Q: The target is a phage regulatory CII family protein from Chitinibacteraceae: MTTLAMAMYQLVHQFPGGSEALSAAMGKAGVDCGASTLRNKVNPNQATHKLNVIELDTLMAITGDYGVIHALCANHGFVAAAVDRDAPACDLAVLELVTRVWRANGDVGKAVDDTLADGVVQHCEVQKVRSEVYRMQAALNTLLIRLEGMAQ

The starting binder is a nanobody: QVQLQESGGGLVQAGGSLRLSCAASGRTDSISRMGWYRQAPGKERELVATISRDGYPVYADSVRGRFTIARDNAKNTVYLQMNSLNPEDTAVYYCNAAQYEEGPFDSDDYWGQGTQVTVSS

In silico complex, binder last:
């Protein structure tokens, strides 16, 4: 089972209300897909049933599970980093975003320092560094998006 | 690294209303979904409602039409408006937050301590 196939399966089956709740929510969002059909579309052993892009986008919006984005990025040599879309739109918000970048940079530095402290680099320590790097990338992208939103 | 604080539970007469609140603190920038579960004595914990960061609600069948979930992303707070309460709604209500993960297999869920809701007949 591929990482993408697993991500699609988990998108539906790990959701606490399962395929029945998701099917109902998709219908409310304007995307018609019966619960049985949905299960078939994410079944890795089914060759004939596929999620289309609109169904996938709607499922991600409903569930908040973005594993499919990460799997697609990994397949193609990219990295996805989340951005804070709810940042306030004011001058104080820009200052807060800059402060967030500085804090995130400090967190990366601390994670690297901890990783190097004993002279042995472990995979779990590298994973922690990677997580902090992704947080910093998200902070930078959020700042950029805010500034772009201010431009005329 | 996420802490959840529920409030708003209590005793109410059948047909009445309550509004639960749950505020998240800590590393809240990656919370993708918040929701409410409940557990009545002798029963398993069950889903009540969830709401994604994009504002899409999902309801259990037993509460659809009576309960409304809402989310204030700026305050990292989720609300559950419970109307037309009946004694079968009596349970401990737990706040839940799902934190955004870096991969399809990494998942962190956080839970509140719970707040008692009691509906008298």
């Amino acid at each position: 089972m591929t990482t993408l196939a697993m991500a699609m399966y988990q998108l539906v089956h790990q959701f606490p209300g399962g395929s029945e709740a998701l099917s109902a929510a998709m219908g409310k969002a304007g995307v018609d897909c019966g619960a049985s059909t949905l299960r078939n579309k994410v079944n890795p052993n089914q060759a004939t049933h596929k999620l289309n892009v609109i169904e996938l986008d709607t499922l991600m919006a409903i569930t908040g599970d973005y594993g499919v984005i990460h799997a697609l990025c990994a397949n193609h040599g990219f990295v996805a980093a989340a951005v804070d879309r709810d940042a306030p739109a004011c001058d104080l918000a820009v200052l807060e975003l800059v402060t967030r970048v500085w804090r995130a940079n400090g967190d990366v530095g601390k994670a690297v320092d901890d990783t190097l402290a004993d002279g042995v680099v472990q995979h779990c320590e590298v994973q922690k560094v990677r997580s902090e790097v992704y947080r910093m990338q998200a902070a930078l992208n959020t700042l950029l998006i805010r500034l772009e939103g201010m431009a005329q | 690294q996420v802490q959840l604080q529920e409030s708003g539970g209590g005793l109410v007469q059948a047909g009445g209303s309550l509004r639960l609140s749950c505020a998240a603190s800590g590393r809240t920038d990656s919370i993708s979904r918040m929701g409410w579960y409940r557990q009545a004595p002798g029963k398993e914990r069950e889903l009540v409602a969830t709401i994604s960061r994009d504002g899409y609600p999902v309801y259990a069948d037993s509460v659809r039409g009576r309960f409304t979930i809402a989310r204030d992303n700026a305050k990292n707070t989720v609300y559950l408006q419970m109307n037309s309460l009946n004694p079968e709604d009596t349970a401990v209500y737990y706040c839940n937050a799902a934190q955004y993960e870096e991969g399809p297999f990494d998942s962190d869920d956080y839970w509140g301590q719970g707040t008692q809701v009691t509906v008298s007949s």

Where does it sit?

A: On a mostly helical surface, with CDR2 beside target A61 and I62, CDR1 reaching target G64 and R135, and CDR3 against the first helix and target H70. Numbering is sequential along each chain, not an antibody scheme. All structures and outcomes here are computed, not measured.

Q: What do R33->Q, S52->P and Y100->F do to affinity?

A: They sharply reduce predicted affinity. Binder R33 and S52 originally hydrogen-bond to the backbone of target T63 and A61, respectively, while binder Y100 only grazes the surface. Losing those bonds may matter, but the variant cannot be placed reliably.

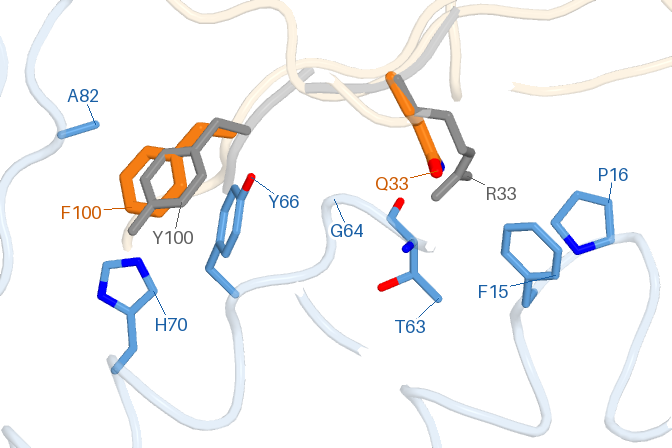
Y100->F and R33->Q overlaid on the earlier pose near target F15, T63 and Y66, with old side chains gray, new ones orange and target residues blue. The close-ups each come from a single predicted structure, whose polar contacts are dashed; the text counts only contacts that most of the models share.

Q: Do S52->D and E102->Q impair binding?

A: Yes, predicted binding is badly impaired, leaving no dependable pose. Binder E102 starts out hydrogen-bonded to target S131. Glutamine could do likewise, whereas aspartate cannot replace serine as a donor to the target backbone.

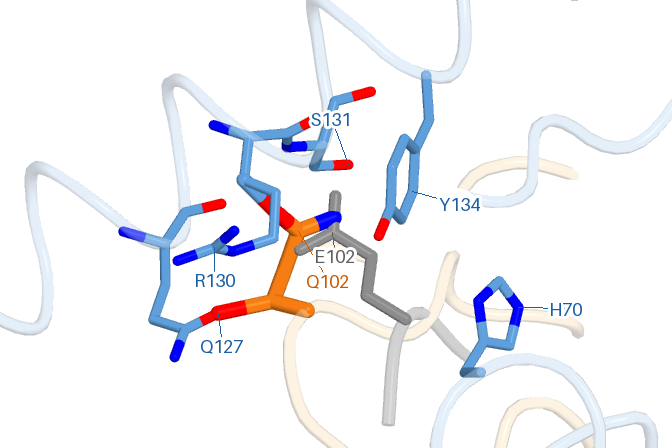
E102->Q near target S131 and Y134.

Q: Is the variant with Y56->F, V58->H and G103->F a poorer binder than the incumbent, the best design so far?

A: Yes, far poorer in the prediction, and its placement is uncertain. Binder Y56 normally rests on target A29, A61 and I62, and binder V58 on target F15 and A21. Polar histidine may suit that nonpolar patch badly, or phenylalanine may crowd CDR3 near target H70.

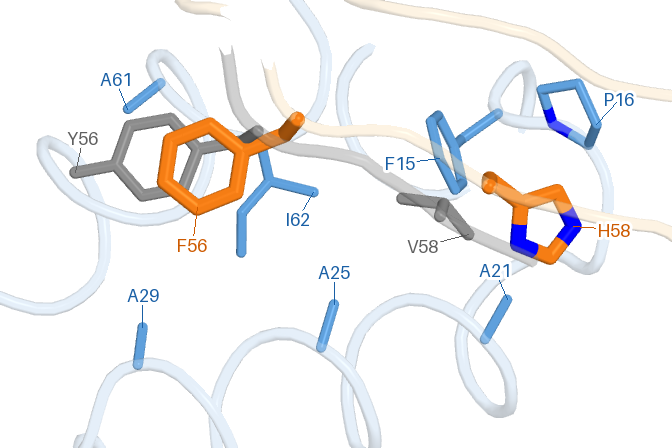
Y56->F and V58->H near target F15, A21 and I62.

Q: How do R53->K and Y56->R stack up against the incumbent?

A: Far behind on predicted binding, without a credible pose. Lysine may weaken binder R53's salt bridge to target D86, while arginine brings charge to the nonpolar patch under binder Y56.

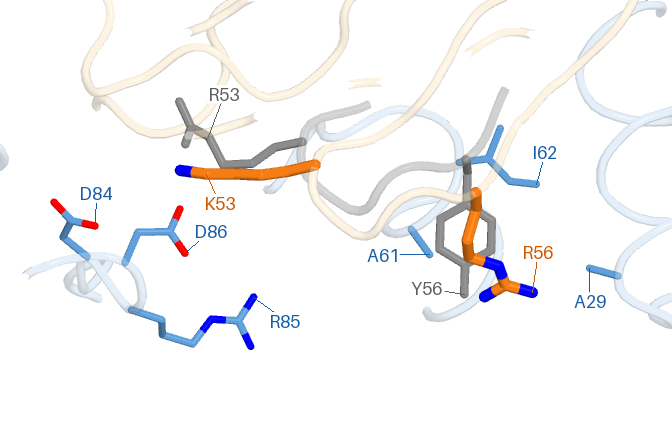
R53->K and Y56->R near target D86 and I62.

Q: What do D54->G and Y56->G do to affinity?

A: Computed affinity falls steeply. The edits remove a salt bridge to target R85 and the ring against target I62. Added glycines may also loosen CDR2, though no trustworthy structure shows this.

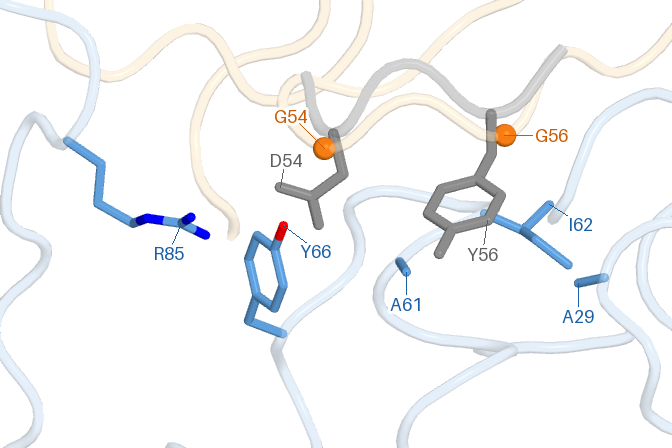
D54->G and Y56->G near target R85 and I62.

Q: Do D29->F, R53->S and Y56->I impair binding?

A: Yes, severely in the prediction, so the start remains the incumbent. Binder D29 only brushes target R135, but the other edits remove the charge facing target D86 and the ring on target I62. The new contacts are unresolved.

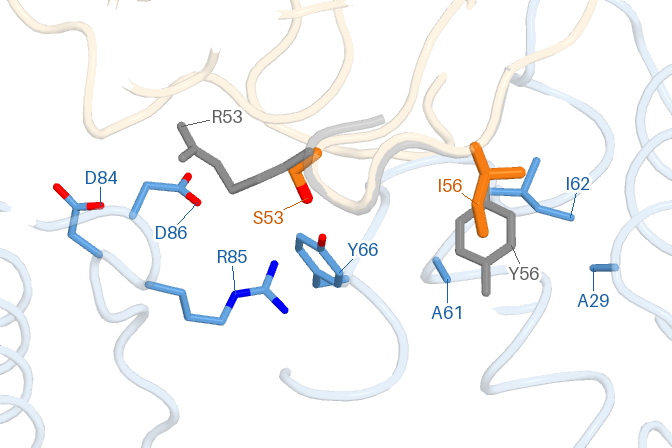
R53->S and Y56->I overlaid on the earlier pose near target D86 and I62.

Q: Do Y100->F and E101->G make a poorer binder?

A: No, a better predicted binder, and both edits carry forward. Binder F100 settles against target G64 and D65, where tyrosine only skims nearby Y66 and H70. Binder position 101 loses its backbone hydrogen bond to target H70. Dropping the hydroxyl and freeing the backbone may together help seat the ring.

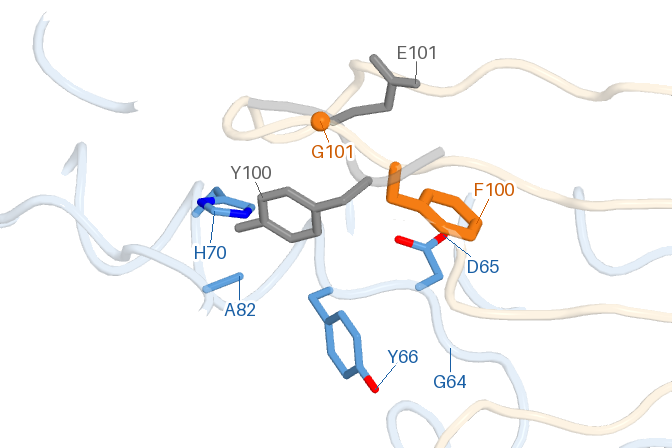
Y100->F and E101->G near target G64, D65 and H70.

Q: How do S52->I, R53->G and P104->T compare with this incumbent?

A: Far behind on modelled binding, with no settled pose. Binder R53 now makes little contact, so likelier causes are losing the serine's bond to target A61 or the proline's fit against target T3, G67, H70 and A71.

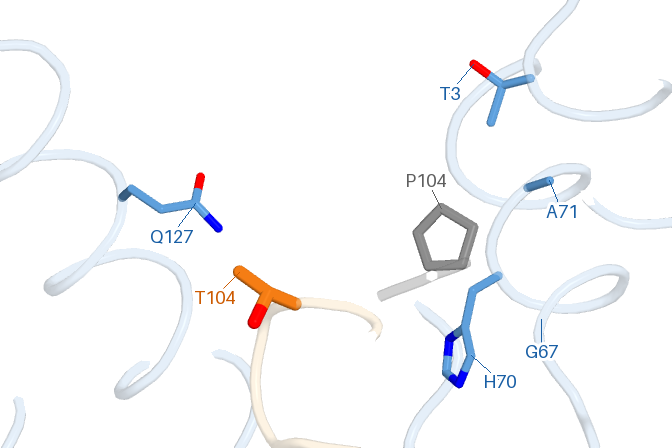
P104->T overlaid on the earlier pose near target T3, G67 and A71.

Q: What do S32->V, F100->A and F105->Y do to affinity?

A: They reduce predicted affinity. Valine touches target G64 and Y66 but loses serine's hydrogen bond to G64. Alanine gives up the ring's packing on target G64 and D65. Tyrosine keeps target M6 and Q10 but loses T3 and A7. Any of these could contribute.

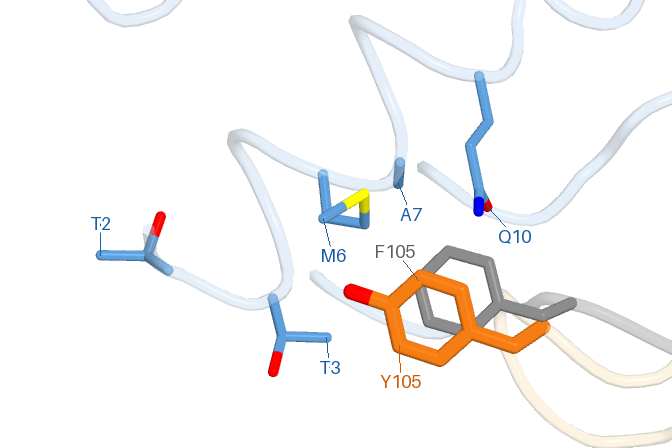
F105->Y near target T3, M6, A7 and Q10.

Q: Do S52->Y, R53->V and E102->R impair binding?

A: Yes, predicted binding suffers greatly, and no reliable complex emerges. Tyrosine may be too large for the serine's place beside target A61. Binder E102 lies on target Y134, where arginine might be repelled by neighbouring R135.

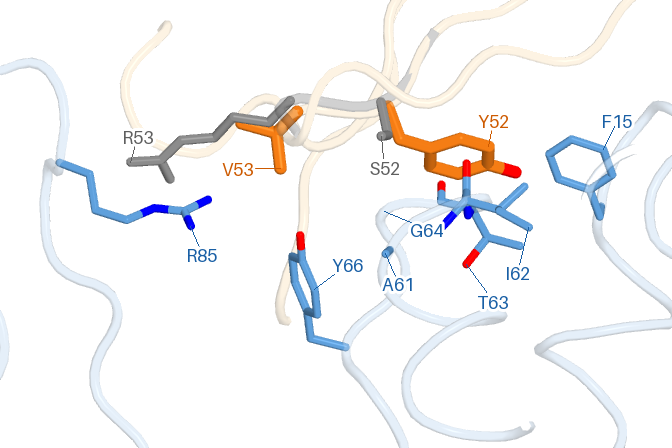
S52->Y and R53->V overlaid on the earlier pose near target A61 and R85.

Q: Do R53->M, G101->D and E102->T make a poorer binder?

A: No, about an equivalent one as modelled, so the incumbent stays. Methionine leans on target R85, and aspartate gains a salt bridge to target R135. Threonine contacts target S131 and Y134, but this position's backbone bond to target H70 disappears. Gains and losses may cancel.

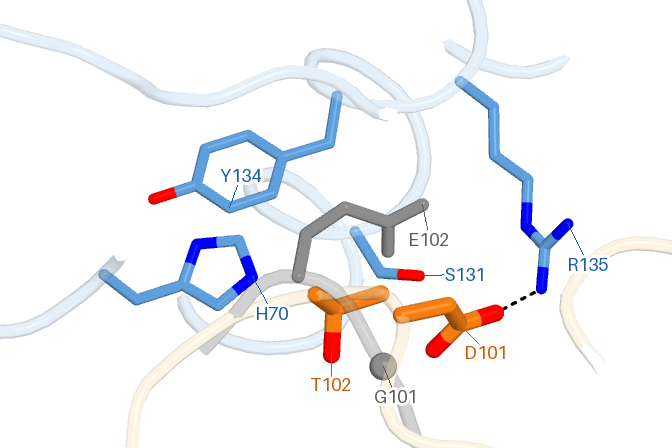
G101->D and E102->T near target S131, Y134 and R135.

Q: How do S30->G, Y56->G and E102->G stack up?

A: Ahead on predicted binding, and all three are kept. Binder position 30 has no stable contact either way, G56 gives up the tyrosine's packing, and G102 leaves target Y134 while keeping its backbone bond to target H70. Elsewhere, binder D54 and G55 engage target A61, G55 backbone to backbone, and binder D29 meets target R135. Smaller residues may let the loops settle closer. Y56->G also appears in step 5, so its context seems to matter.

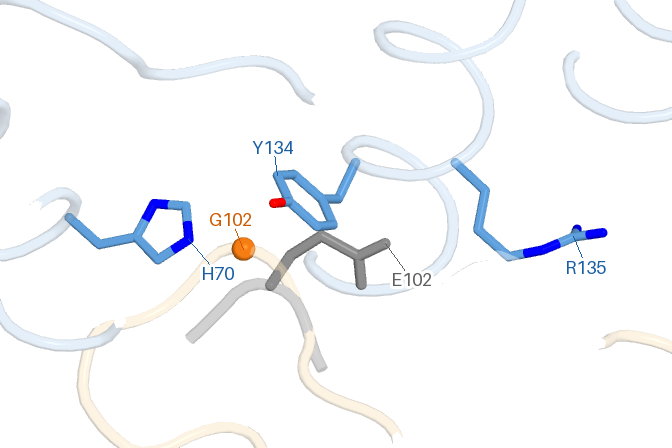
E102->G near target H70 and Y134.

Q: What do S52->R, G101->L and G102->H do to affinity?

A: Expected affinity drops sharply, and the pose becomes uncertain. In the incumbent, the serine bonds to target A61 and both glycine backbones to target H70. Bulky replacements plausibly obstruct those close approaches.

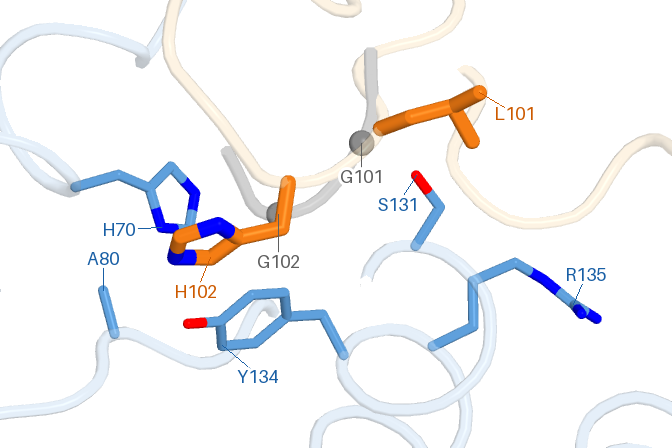
G101->L and G102->H near target H70 and Y134.

Q: Do D54->Q, G103->K and P104->V impair binding?

A: Yes, heavily in the prediction. Glutamine trades the salt bridge with target R85 for a hydrogen bond to target Y66. Lysine reaches target Q127, but valine only skims the surface where proline fits against target T3, H70 and A71. Binder G55 and G101 lose their backbone bonds, suggesting that both loops shift.

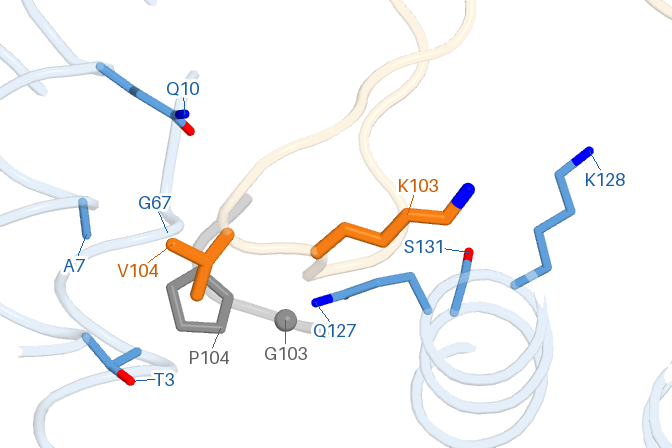
G103->K and P104->V near target T3, G67 and Q127.

Q: Do D29->Y, G103->S and F105->Y make a poorer binder?

A: Yes, a much poorer predicted binder. Binder position 29 exchanges its salt bridge to target R135 for contacts with target A82, D84 and A138, and serine meets target Y134. Binder Y105 leaves the first helix for target R130, while binder R33, G102 and P104 also lose contacts. Displacing CDR3 may outweigh the gains.

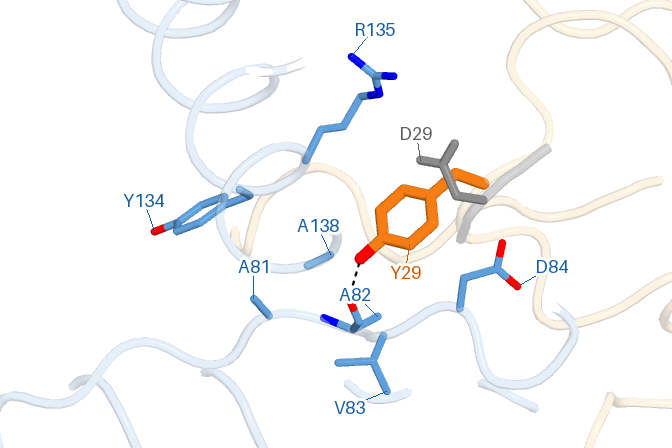
D29->Y near target A82, D84 and A138.

Q: How do D29->L, S32->T and D54->R stack up?

A: Ahead on computed binding, making a new incumbent. Leucine replaces the salt bridge to target R135 with packing against Y134, R135 and A138. Threonine keeps the hydrogen bond to target G64, unlike valine earlier, and adds contact with target Y66. Arginine pairs with target D57, though it sits near the like charge of target R85, the aspartate's former partner. No single edit can be credited.

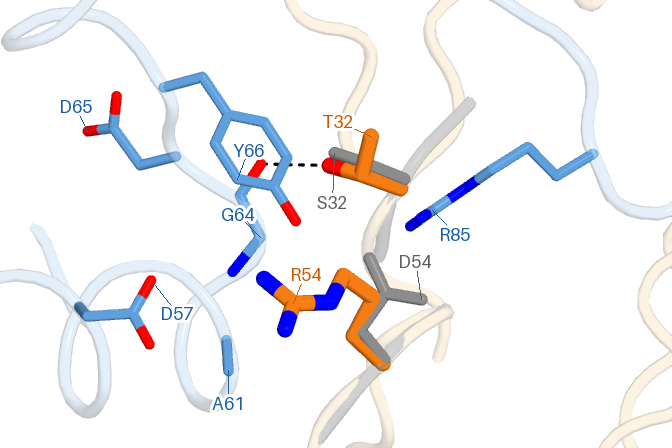
D54->R and S32->T near target D57, G64 and Y66.

Q: Which design is best overall?

A: This one, combining steps 7, 12 and 16. It is predicted to bind far better than the start, with a confidently modelled interface: QVQLQESGGGLVQAGGSLRLSCAASGRTLGITRMGWYRQAPGKERELVATISRRGGPVYADSVRGRFTIARDNAKNTVYLQMNSLNPEDTAVYYCNAAQFGGGPFDSDDYWGQGTQVTVSS

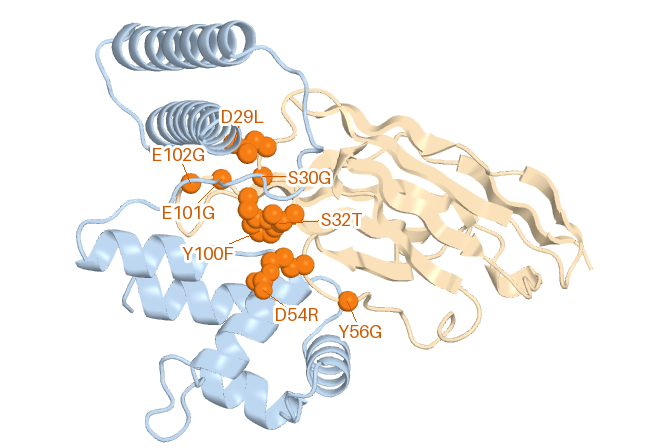
The final complex, with target pale blue, binder pale orange and side chains differing from the start as orange spheres.

Q: What does this target want from a binder?

A: The predictions favor hydrogen bonds to the target backbone at A61, T63 and G64, supplied by binder S52, G55, R33 and T32. In CDR3, they favor F100 against target G64 and D65, glycines whose backbones reach target H70, and nonpolar P104 and F105 against the first helix. Around these, binder L29 provides packing, while binder R27, R53 and R54 pair with target acids and binder D106 with target R130.

They argue against replacing binder S52 or P104, or putting tyrosine at 105. Every such variant falls behind, although each carries other edits too, so the blame remains an inference.